Stepwise mutation of a minibinder against an FMN-dependent NADH:quinone oxidoreductase

The target is an FMN-dependent NADH:quinone oxidoreductase from Alphaproteobacteria, or possibly one domain of it.

Target sequence: MKTLLVMDASPRKDAVSRQLTNRFIDRVSAKFPDVRIIHRDLGASPLEHIDDELIDALRREPETLSERQQAARQASDQMIAEMDDADAIVVGSPLHNFTITGALRTWIDHVARPGKTFGYDPETGPKGLLSDKPVYVLSARGGKYGDGSPEDPHPADFQSGYLRHIFGFMGLKDVRIIAANGMDMGPEPRAEGLAEAHAKIDEAVNALEAEAAAA

Starting minibinder sequence: MKKKNKNVNLVVKKGTFEEVLKKGEDTSGVPIIIHVKGYYAAVDLQNVEDLTYEELKELIEEHREEVDLDEETVEALAKRMYESIKEYLQ

Structure prediction before any mutation:
Amino acid sequence: MKTLLVMDASPRKDAVSRQLTNRFIDRVSAKFPDVRIIHRDLGASPLEHIDDELIDALRREPETLSERQQAARQASDQMIAEMDDADAIVVGSPLHNFTITGALRTWIDHVARPGKTFGYDPETGPKGLLSDKPVYVLSARGGKYGDGSPEDPHPADFQSGYLRHIFGFMGLKDVRIIAANGMDMGPEPRAEGLAEAHAKIDEAVNALEAEAAAA
Amino acid sequence: MKKKNKNVNLVVKKGTFEEVLKKGEDTSGVPIIIHVKGYYAAVDLQNVEDLTYEELKELIEEHREEVDLDEETVEALAKRMYESIKEYLQ
């Protein structure tokens, strides 16, 4: 593994999802001493909401671009390159109001682009354009909302299925959810949920090491 | 040379990645992060395109007393970070 992309979606500096991404990074750095980490803090430096001018820049082919449009296209191209160049992606993604944060949704709006992250074939339909790689979603939840598994989805978890869908739509089909449940249920459920998430993070990094050795 | 590469934000911390994040309050860019011998080094990508190896090494050396770096570790951090910046920018 040469490059890890890490994105933090929480607006809070002390978020549990950031503690999870911090642990993931520390474990990866121990196993892959030559790894480069690209860290995009979506929560601390959110992208602006998409508007009509930015839709033109990102999803159409106008003959001229304003300075704002040029900057947005350049930033979007860079974010897409970060995903495509990475060997693995990690997203710290707290469950806010049963789904993803506004900052993460806005990032999706800037990178889901025709001809860049998805294409369309008239005979076979839409296809993802990114090189496939593991995507780890490290999800902190105040209550208990299951493990994000598609086989037994929790009815109030609108994050896991959406993230699998949108990453898959862009070509990233290997989405692995790691949930820390019970963060607001008192000290004992919190400690148990963290211990479970930490163990799964450690297992995930060991699996990445084994996968890199087999390649 | 006052103000030379003053807009380049570089942080070196010993220990965990969390220590690097506490210095990342000025995160208008996307940091590249490396880890060598128990140290994390992070650089914000703003204004790094023209950064020379020697300037990068000097920025890392400014942390020697704060985080107890020896010269070998400074060289390793500088080499790894410089290569990482160049690879990212290509």
């Amino acid at each position: 593994m040469k490059t890890l992309l890490v994105m933090d979606a929480s607006p809070r500096k002390d978020a549990v999802s950031r503690q999870l991404t911090n642990r993931f990074i520390d474990r990866v750095s121990a196993k892959f001493p030559d790894v480069r980490i690209i860290h995009r803090d979506l929560g601390a430096s959110p992208l602006e909401h998409i508007d009509d001018e930015l839709i033109d820049a990102l999803r159409r082919e106008p003959e001229t671009l304003s300075e704002r449009q040029q900057a947005a296209r350049q930033a979007s191209d860079q974010m897409i390159a970060e995903m495509d160049d990475a060997d693995a992606i990690v997203v710290g993604s707290p469950l806010h109001n049963f789904t993803i944060t506004g900052a993460l949704r806005t990032w999706i709006d800037h990178v889901a682009r025709p001809g860049k992250t998805f294409g369309y074939d008239p005979e076979t339909g839409p296809k993802g354009l990114l090189s496939d790689k593991p995507v780890y979603v490290l999800s902190a939840r105040g209550g208990k909302y299951g493990d994000g598994s598609p086989e037994d989805p929790h009815p109030a978890d609108f994050q896991s299925g959406y993230l699998r869908h949108i990453f898959g739509f862009m070509g990233l089909k290997d989405v692995r959810i790691i949930a820390a449940n019970g963060m607001d249920m008192g000290p004992e459920p919190r400690a148990e949920g963290l211990a479970e998430a930490h163990a799964k993070i450690d297992e995930a990094v060991n699996a990445l090491e084994a996968e890199a050795a087999a390649a | 040379m006052k103000k030379k590469n003053k807009n380049v934000n570089l942080v070196v911390k010993k220990g965990t990645f969390e220590e690097v994040l506490k210095k990342g309050e000025d995160t208008s860019g996307v940091p590249i992060i490396i880890h060598v011998k128990g140290y994390y080094a992070a650089v914000d990508l703003q204004n790094v395109e023209d950064l020379t190896y020697e300037e990068l090494k000097e920025l890392i050396e400014e942390h020697r007393e704060e985080v107890d770096l020896d010269e070998e570790t400074v060289e390793a951090l500088a080499k790894r970070m410089y290569e990482s910046i160049k690879e990212y920018l290509q």

All structures and binding effects described here are computed, and only experiments could confirm them.

(1) The first step applies F17A to a loop of the binder. Phe17 lies against Asn22, Ile25 and His39 of the target, and its backbone forms a hydrogen bond with the target's Asp26. The mutant is a far better predicted binder than the starting design and becomes the incumbent. Ala17 keeps the Ile25 contact and the bond to Asp26 but no longer reaches Asn22 or His39, while the binder's Ile32 loses touch with the target's Arg36. A gain despite these losses suggests that the ring crowds the site, and that a methyl group lets the loop settle against the target helix.

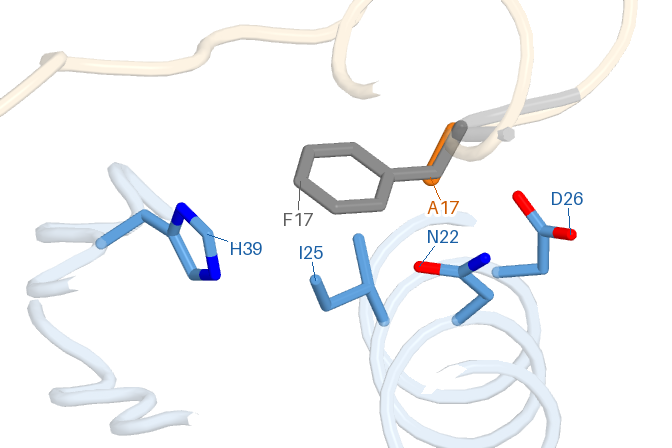
F17A beside Asn22, Ile25, Asp26 and His39, with the old side chain in gray, the new one in orange and target residues in blue. Each close-up shows one of several predicted models, with close polar atoms joined by dashes; some don't hold up in repeat predictions, and the text doesn't count them.

(2) I32F alters the binder's second strand, which pairs with a strand of the target. Here Ile32 rests against the target's Ile38. The mutation is expected to reduce affinity and is not kept. Phe32 touches both Ile38 and Arg36, and the binder's Arg80 gains a salt bridge with the target's Asp34. However, the binder's Ser84 loses its side-chain packing with Arg36, and its Tyr88 contacts Arg36 while leaving the target's Gln78. The larger ring probably disturbs the way the binder's second helix sits on the target.

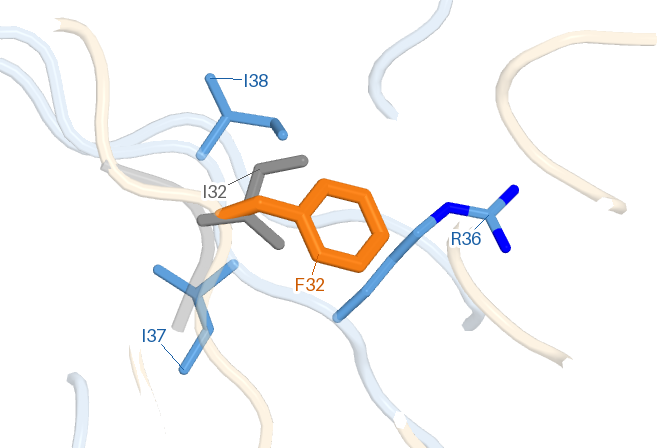
I32F with target residues Arg36, Ile37 and Ile38.

(3) R80E reverses a charge in that second helix. Arg80 lies against the target's Asp34 and donates hydrogen bonds to the backbone of Pro33, Asp34 and Val35 in the same target loop. This variant is predicted to bind much worse than the incumbent. Glu80 makes none of those bonds and places a negative charge near Asp34. The likely cost is lost contact compounded by repulsion, since an acidic residue and backbone carbonyls make poor neighbours for a carboxylate.

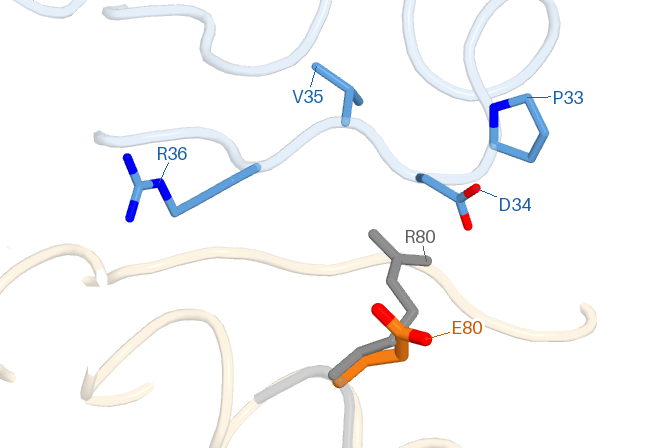
R80E with target residues Pro33, Asp34, Val35 and Arg36.

(4) The next step, I32D, returns to the binder isoleucine that meets the target's Ile38. The result is a far poorer predicted binder, and Ile32 stays. Asp32 touches Arg36 and Ile38 but forms no salt bridge with the arginine. A carboxylate beside a hydrophobic side chain probably gives up water with little in return, and aspartate is also poorly suited to strands. With step 2, this points to a preference for a nonpolar residue of moderate size.

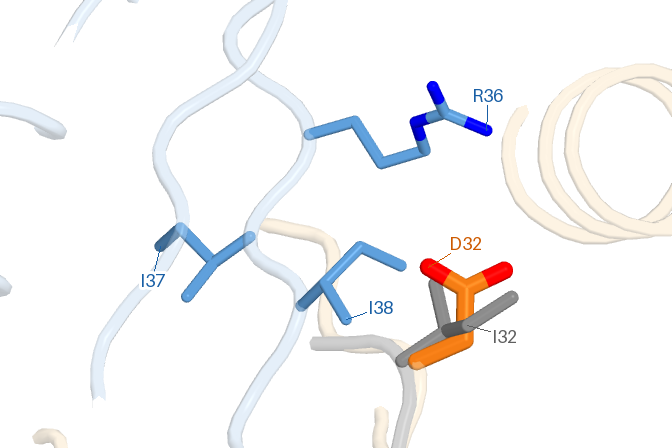
I32D with target residues Arg36, Ile37 and Ile38.

(5) S84E changes the second helix where Ser84 contacts the target's Arg36 and accepts a hydrogen bond from it through the backbone. Predicted affinity is essentially unchanged, so the incumbent stands. Glu84 forms salt bridges with the target's Lys2 and Arg36, but the backbone bond disappears. The binder's Tyr88 also stops packing against the target's Gln78 and Glu82, and its Arg80 comes near the like charge of Lys2. These gains and losses appear to cancel.

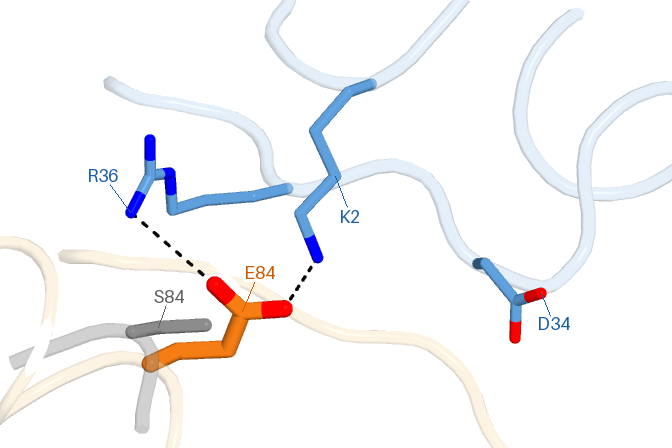
S84E with target residues Lys2, Asp34 and Arg36.

(6) In the paired strand, I33S replaces a binder residue that meets the target's Ile37 through both its side chain and backbone hydrogen bonding. The mutant is expected to be a much weaker binder and is set aside. Ser33 preserves the backbone pairing but loses the side-chain contact, and the binder's Leu21 parts from the target's His39. The binder's Ala17 and Glu18 now touch the target's Asn22, evidently without compensating. The strand pairing seems to need hydrophobic packing alongside it.

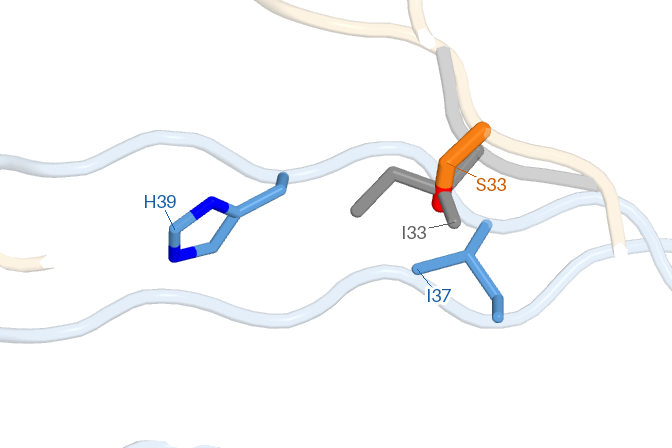
I33S with target residues Ile37 and His39.

(7) E18L mutates a binder loop residue that only grazes the target's Asn22. A large reduction in affinity is expected, and Glu18 is retained. Leu18 makes firmer contact with Asn22, and the binder's Thr16 reaches the target's Asp26, so the contacts alone do not explain the loss. One possibility is that leucine gains little from a polar partner and shifts the loop from its preferred position.

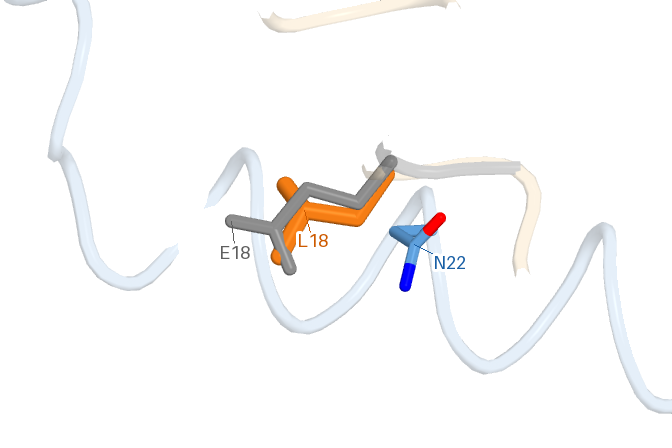
E18L with target residue Asn22.

(8) A17L enlarges the binder alanine that touches the target's Ile25 and bonds through its backbone to Asp26. The variant is predicted to bind far worse, leaving the incumbent in place. Leu17 contacts Asn22 and Ile25, but the bond to Asp26 is gone. The binder's Tyr40, in the third strand, also loses its contact with Ile25 and its hydrogen bond to the target's Ser29. As with phenylalanine, bulk here seems to hinder a close fit to the target helix.

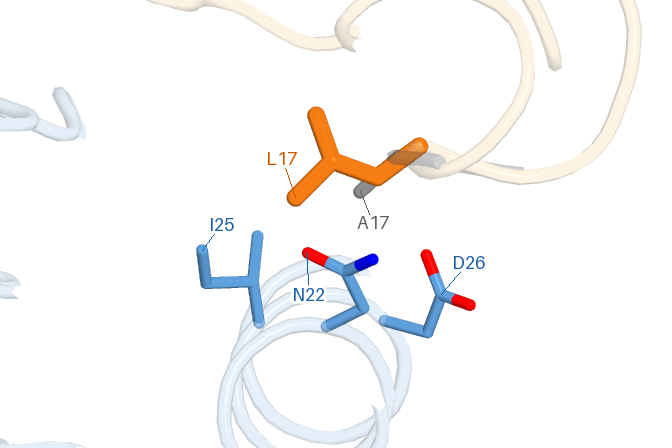
A17L with target residues Asn22, Ile25 and Asp26.

(9) S84Y puts an aromatic ring in place of the binder serine that lies against the target's Arg36 and bonds to it through the backbone. This design is a much poorer predicted binder and is discarded. Tyr84 still touches Arg36 and forms a hydrogen bond with the backbone of the target's Asp34, but the bond to Arg36 is lost. Glutamate loses that bond without a net penalty, so the difference may be that tyrosine brings rigid bulk and no compensating salt bridges.

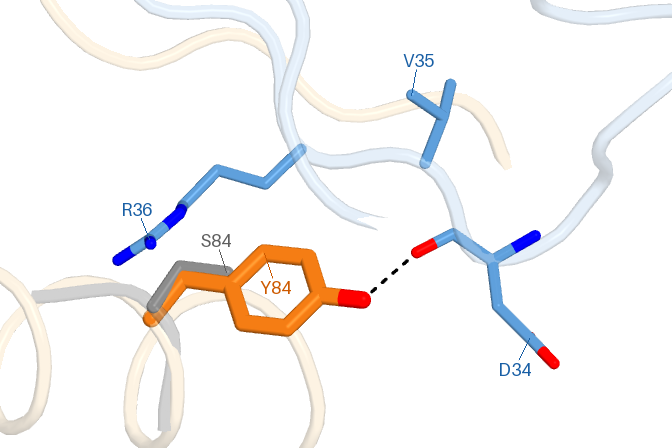
S84Y with target residues Asp34, Val35 and Arg36.

(10) S84P replaces the same serine, again at its contact with the target's Arg36. It is expected to reduce affinity sharply and is not carried forward. Pro84 retains both the contact and the backbone bond. Elsewhere, the binder's Arg80 gains a salt bridge with the target's Asp34, and its Tyr88 loses a hydrogen bond to the target's Gln78. These modest changes hardly account for the outcome. More plausibly, proline, which lacks an amide hydrogen, strains the helix that presents these residues.

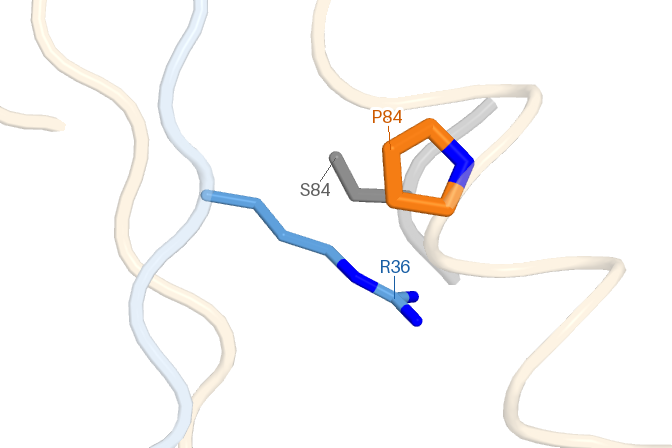
S84P with target residue Arg36.

(11) A17R introduces a long, charged side chain where the binder's Ala17 meets the target's Ile25 and Asp26. The mutant is expected to be a far weaker binder, and alanine remains. Arg17 keeps those interactions and adds a hydrogen bond to the target's Asn22. Around it, however, the binder's Glu18 approaches the like charge of Asp26, its Leu21 leaves the target's His39, and its Tyr40 loses contact with Ile25 and its bond to Asp26. Aromatic, aliphatic and basic side chains all fare worse than alanine, which implicates size as the common problem.

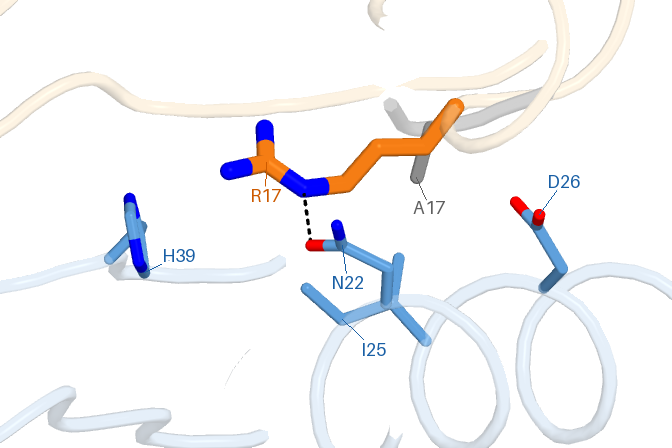
A17R with target residues Asn22, Ile25, Asp26 and His39.

(12) A78S adds a hydroxyl group in the binder's second helix, where Ala78 has no persistent contact with the target. The mutation is expected to enhance affinity, and the design carrying F17A/A78S becomes the incumbent. Ser78 makes no lasting target contact either, so the interface offers no explanation. An indirect effect on the position of the helix is possible.

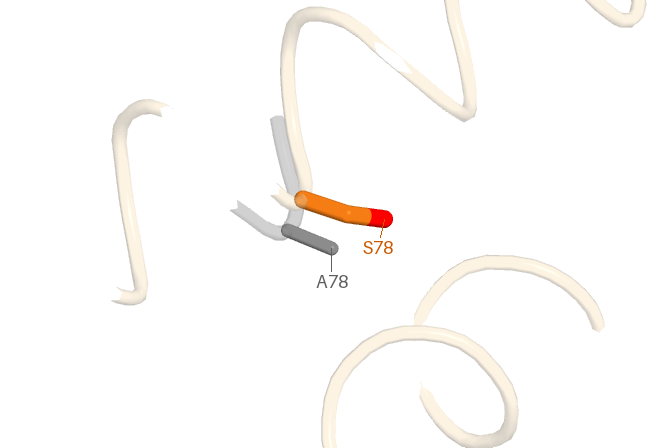
A78S, with no target residue near enough to be drawn.

(13) N47G removes the side chain of the binder's Asn47, a loop residue with no regular target partner. The variant is predicted to bind about as well as the incumbent and is not adopted. Gly47 likewise stays clear of the target, consistent with a position that has little influence on the interface.

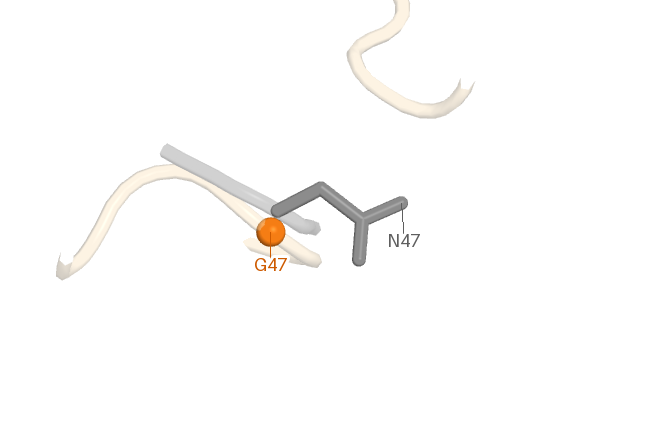
N47G, with no target residue near enough to be drawn.

(14) P31M acts on the paired strand, where the binder's Pro31 lies against the target's His39 and forms a backbone hydrogen bond with it. The mutant is a better predicted binder and takes over as the incumbent, now carrying F17A/P31M/A78S. Met31 keeps the backbone bond but loses the side-chain contact, so added packing with the target does not explain the gain. Removing proline's constraint may allow a more regular strand.

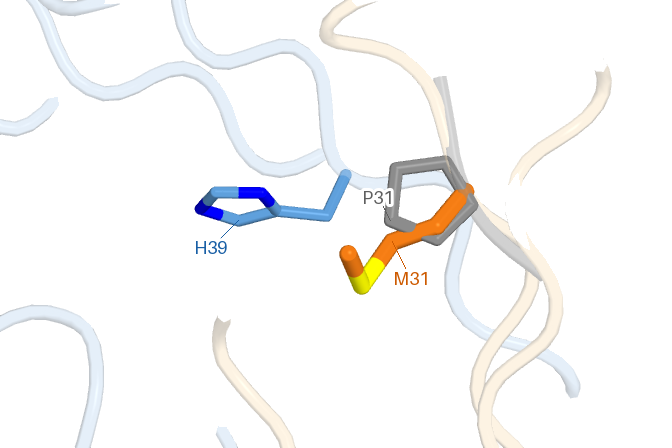
P31M with target residue His39.

(15) R80F replaces the binder arginine that touches the target's Asp34 and bonds to the backbone from Pro33 to Val35. No appreciable change in affinity is predicted, and Arg80 is kept. Phe80 gives up those bonds but lies against Asp34, Val35 and Arg36. The binder's Ser84 gains a hydrogen bond to Arg36, while its Tyr88 loses one to the target's Gln78. Broader packing apparently substitutes for the polar interactions, which suggests that glutamate suffers in step 3 because it adds repulsion and offers no such replacement.

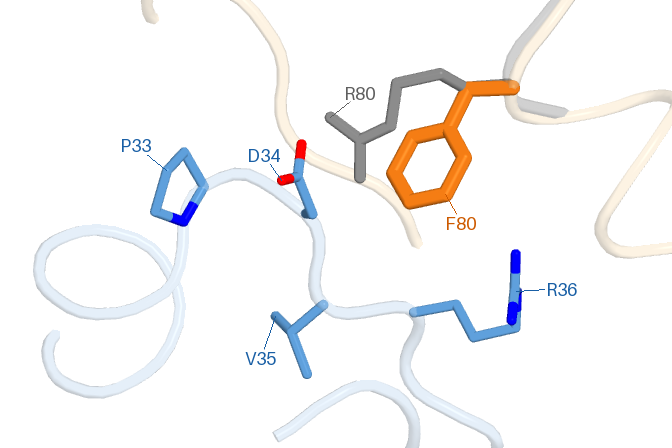
R80F with target residues Pro33, Asp34, Val35 and Arg36.

The best design overall carries F17A/P31M/A78S. It is predicted to bind far better than the starting design, and its interface is modelled with confidence.

Final minibinder sequence: MKKKNKNVNLVVKKGTAEEVLKKGEDTSGVMIIIHVKGYYAAVDLQNVEDLTYEELKELIEEHREEVDLDEETVEALSKRMYESIKEYLQ

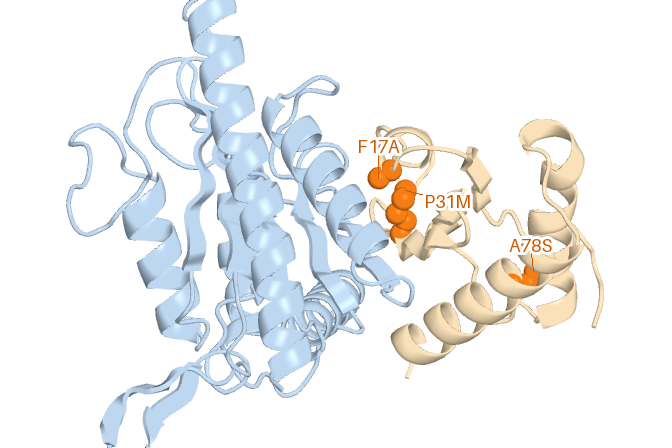
The final complex, with the target in pale blue, the binder in pale orange and the side chains that differ from the start as orange spheres.

For this target, the predictions favor a binder built around strand pairing, with the backbones of binder Gly29, Met31 and Ile33 bonded to target Asp41, His39 and Ile37, respectively. Methionine is preferred to proline at binder position 31. Isoleucine suits positions 32 and 33, where it covers the target's Ile38 and Ile37; phenylalanine or aspartate at 32 and serine at 33 are best avoided.

Against the target helix bearing Ile25, Asp26 and Ser29, the predictions favor a small residue at binder position 17 and glutamate over leucine at 18. Alanine at 17 appears to leave room for the binder's Tyr40, which touches Ile25 and forms hydrogen bonds with Asp26 and Ser29.

In the binder's second helix, position 80 accepts arginine or phenylalanine, but acidic glutamate is disfavored beside the target's Asp34. Position 84 accepts serine or glutamate next to the target's Arg36, and disfavors tyrosine and proline. Serine is preferred to alanine at 78, for reasons that remain unclear. The binder's Glu87 forms a salt bridge with Arg36, and its Tyr88 engages the target's Ile38, Gln78 and Glu82, although neither is tested by mutation. Throughout, the predictions favor side chains that fit without displacing their neighbours over those that simply add contacts.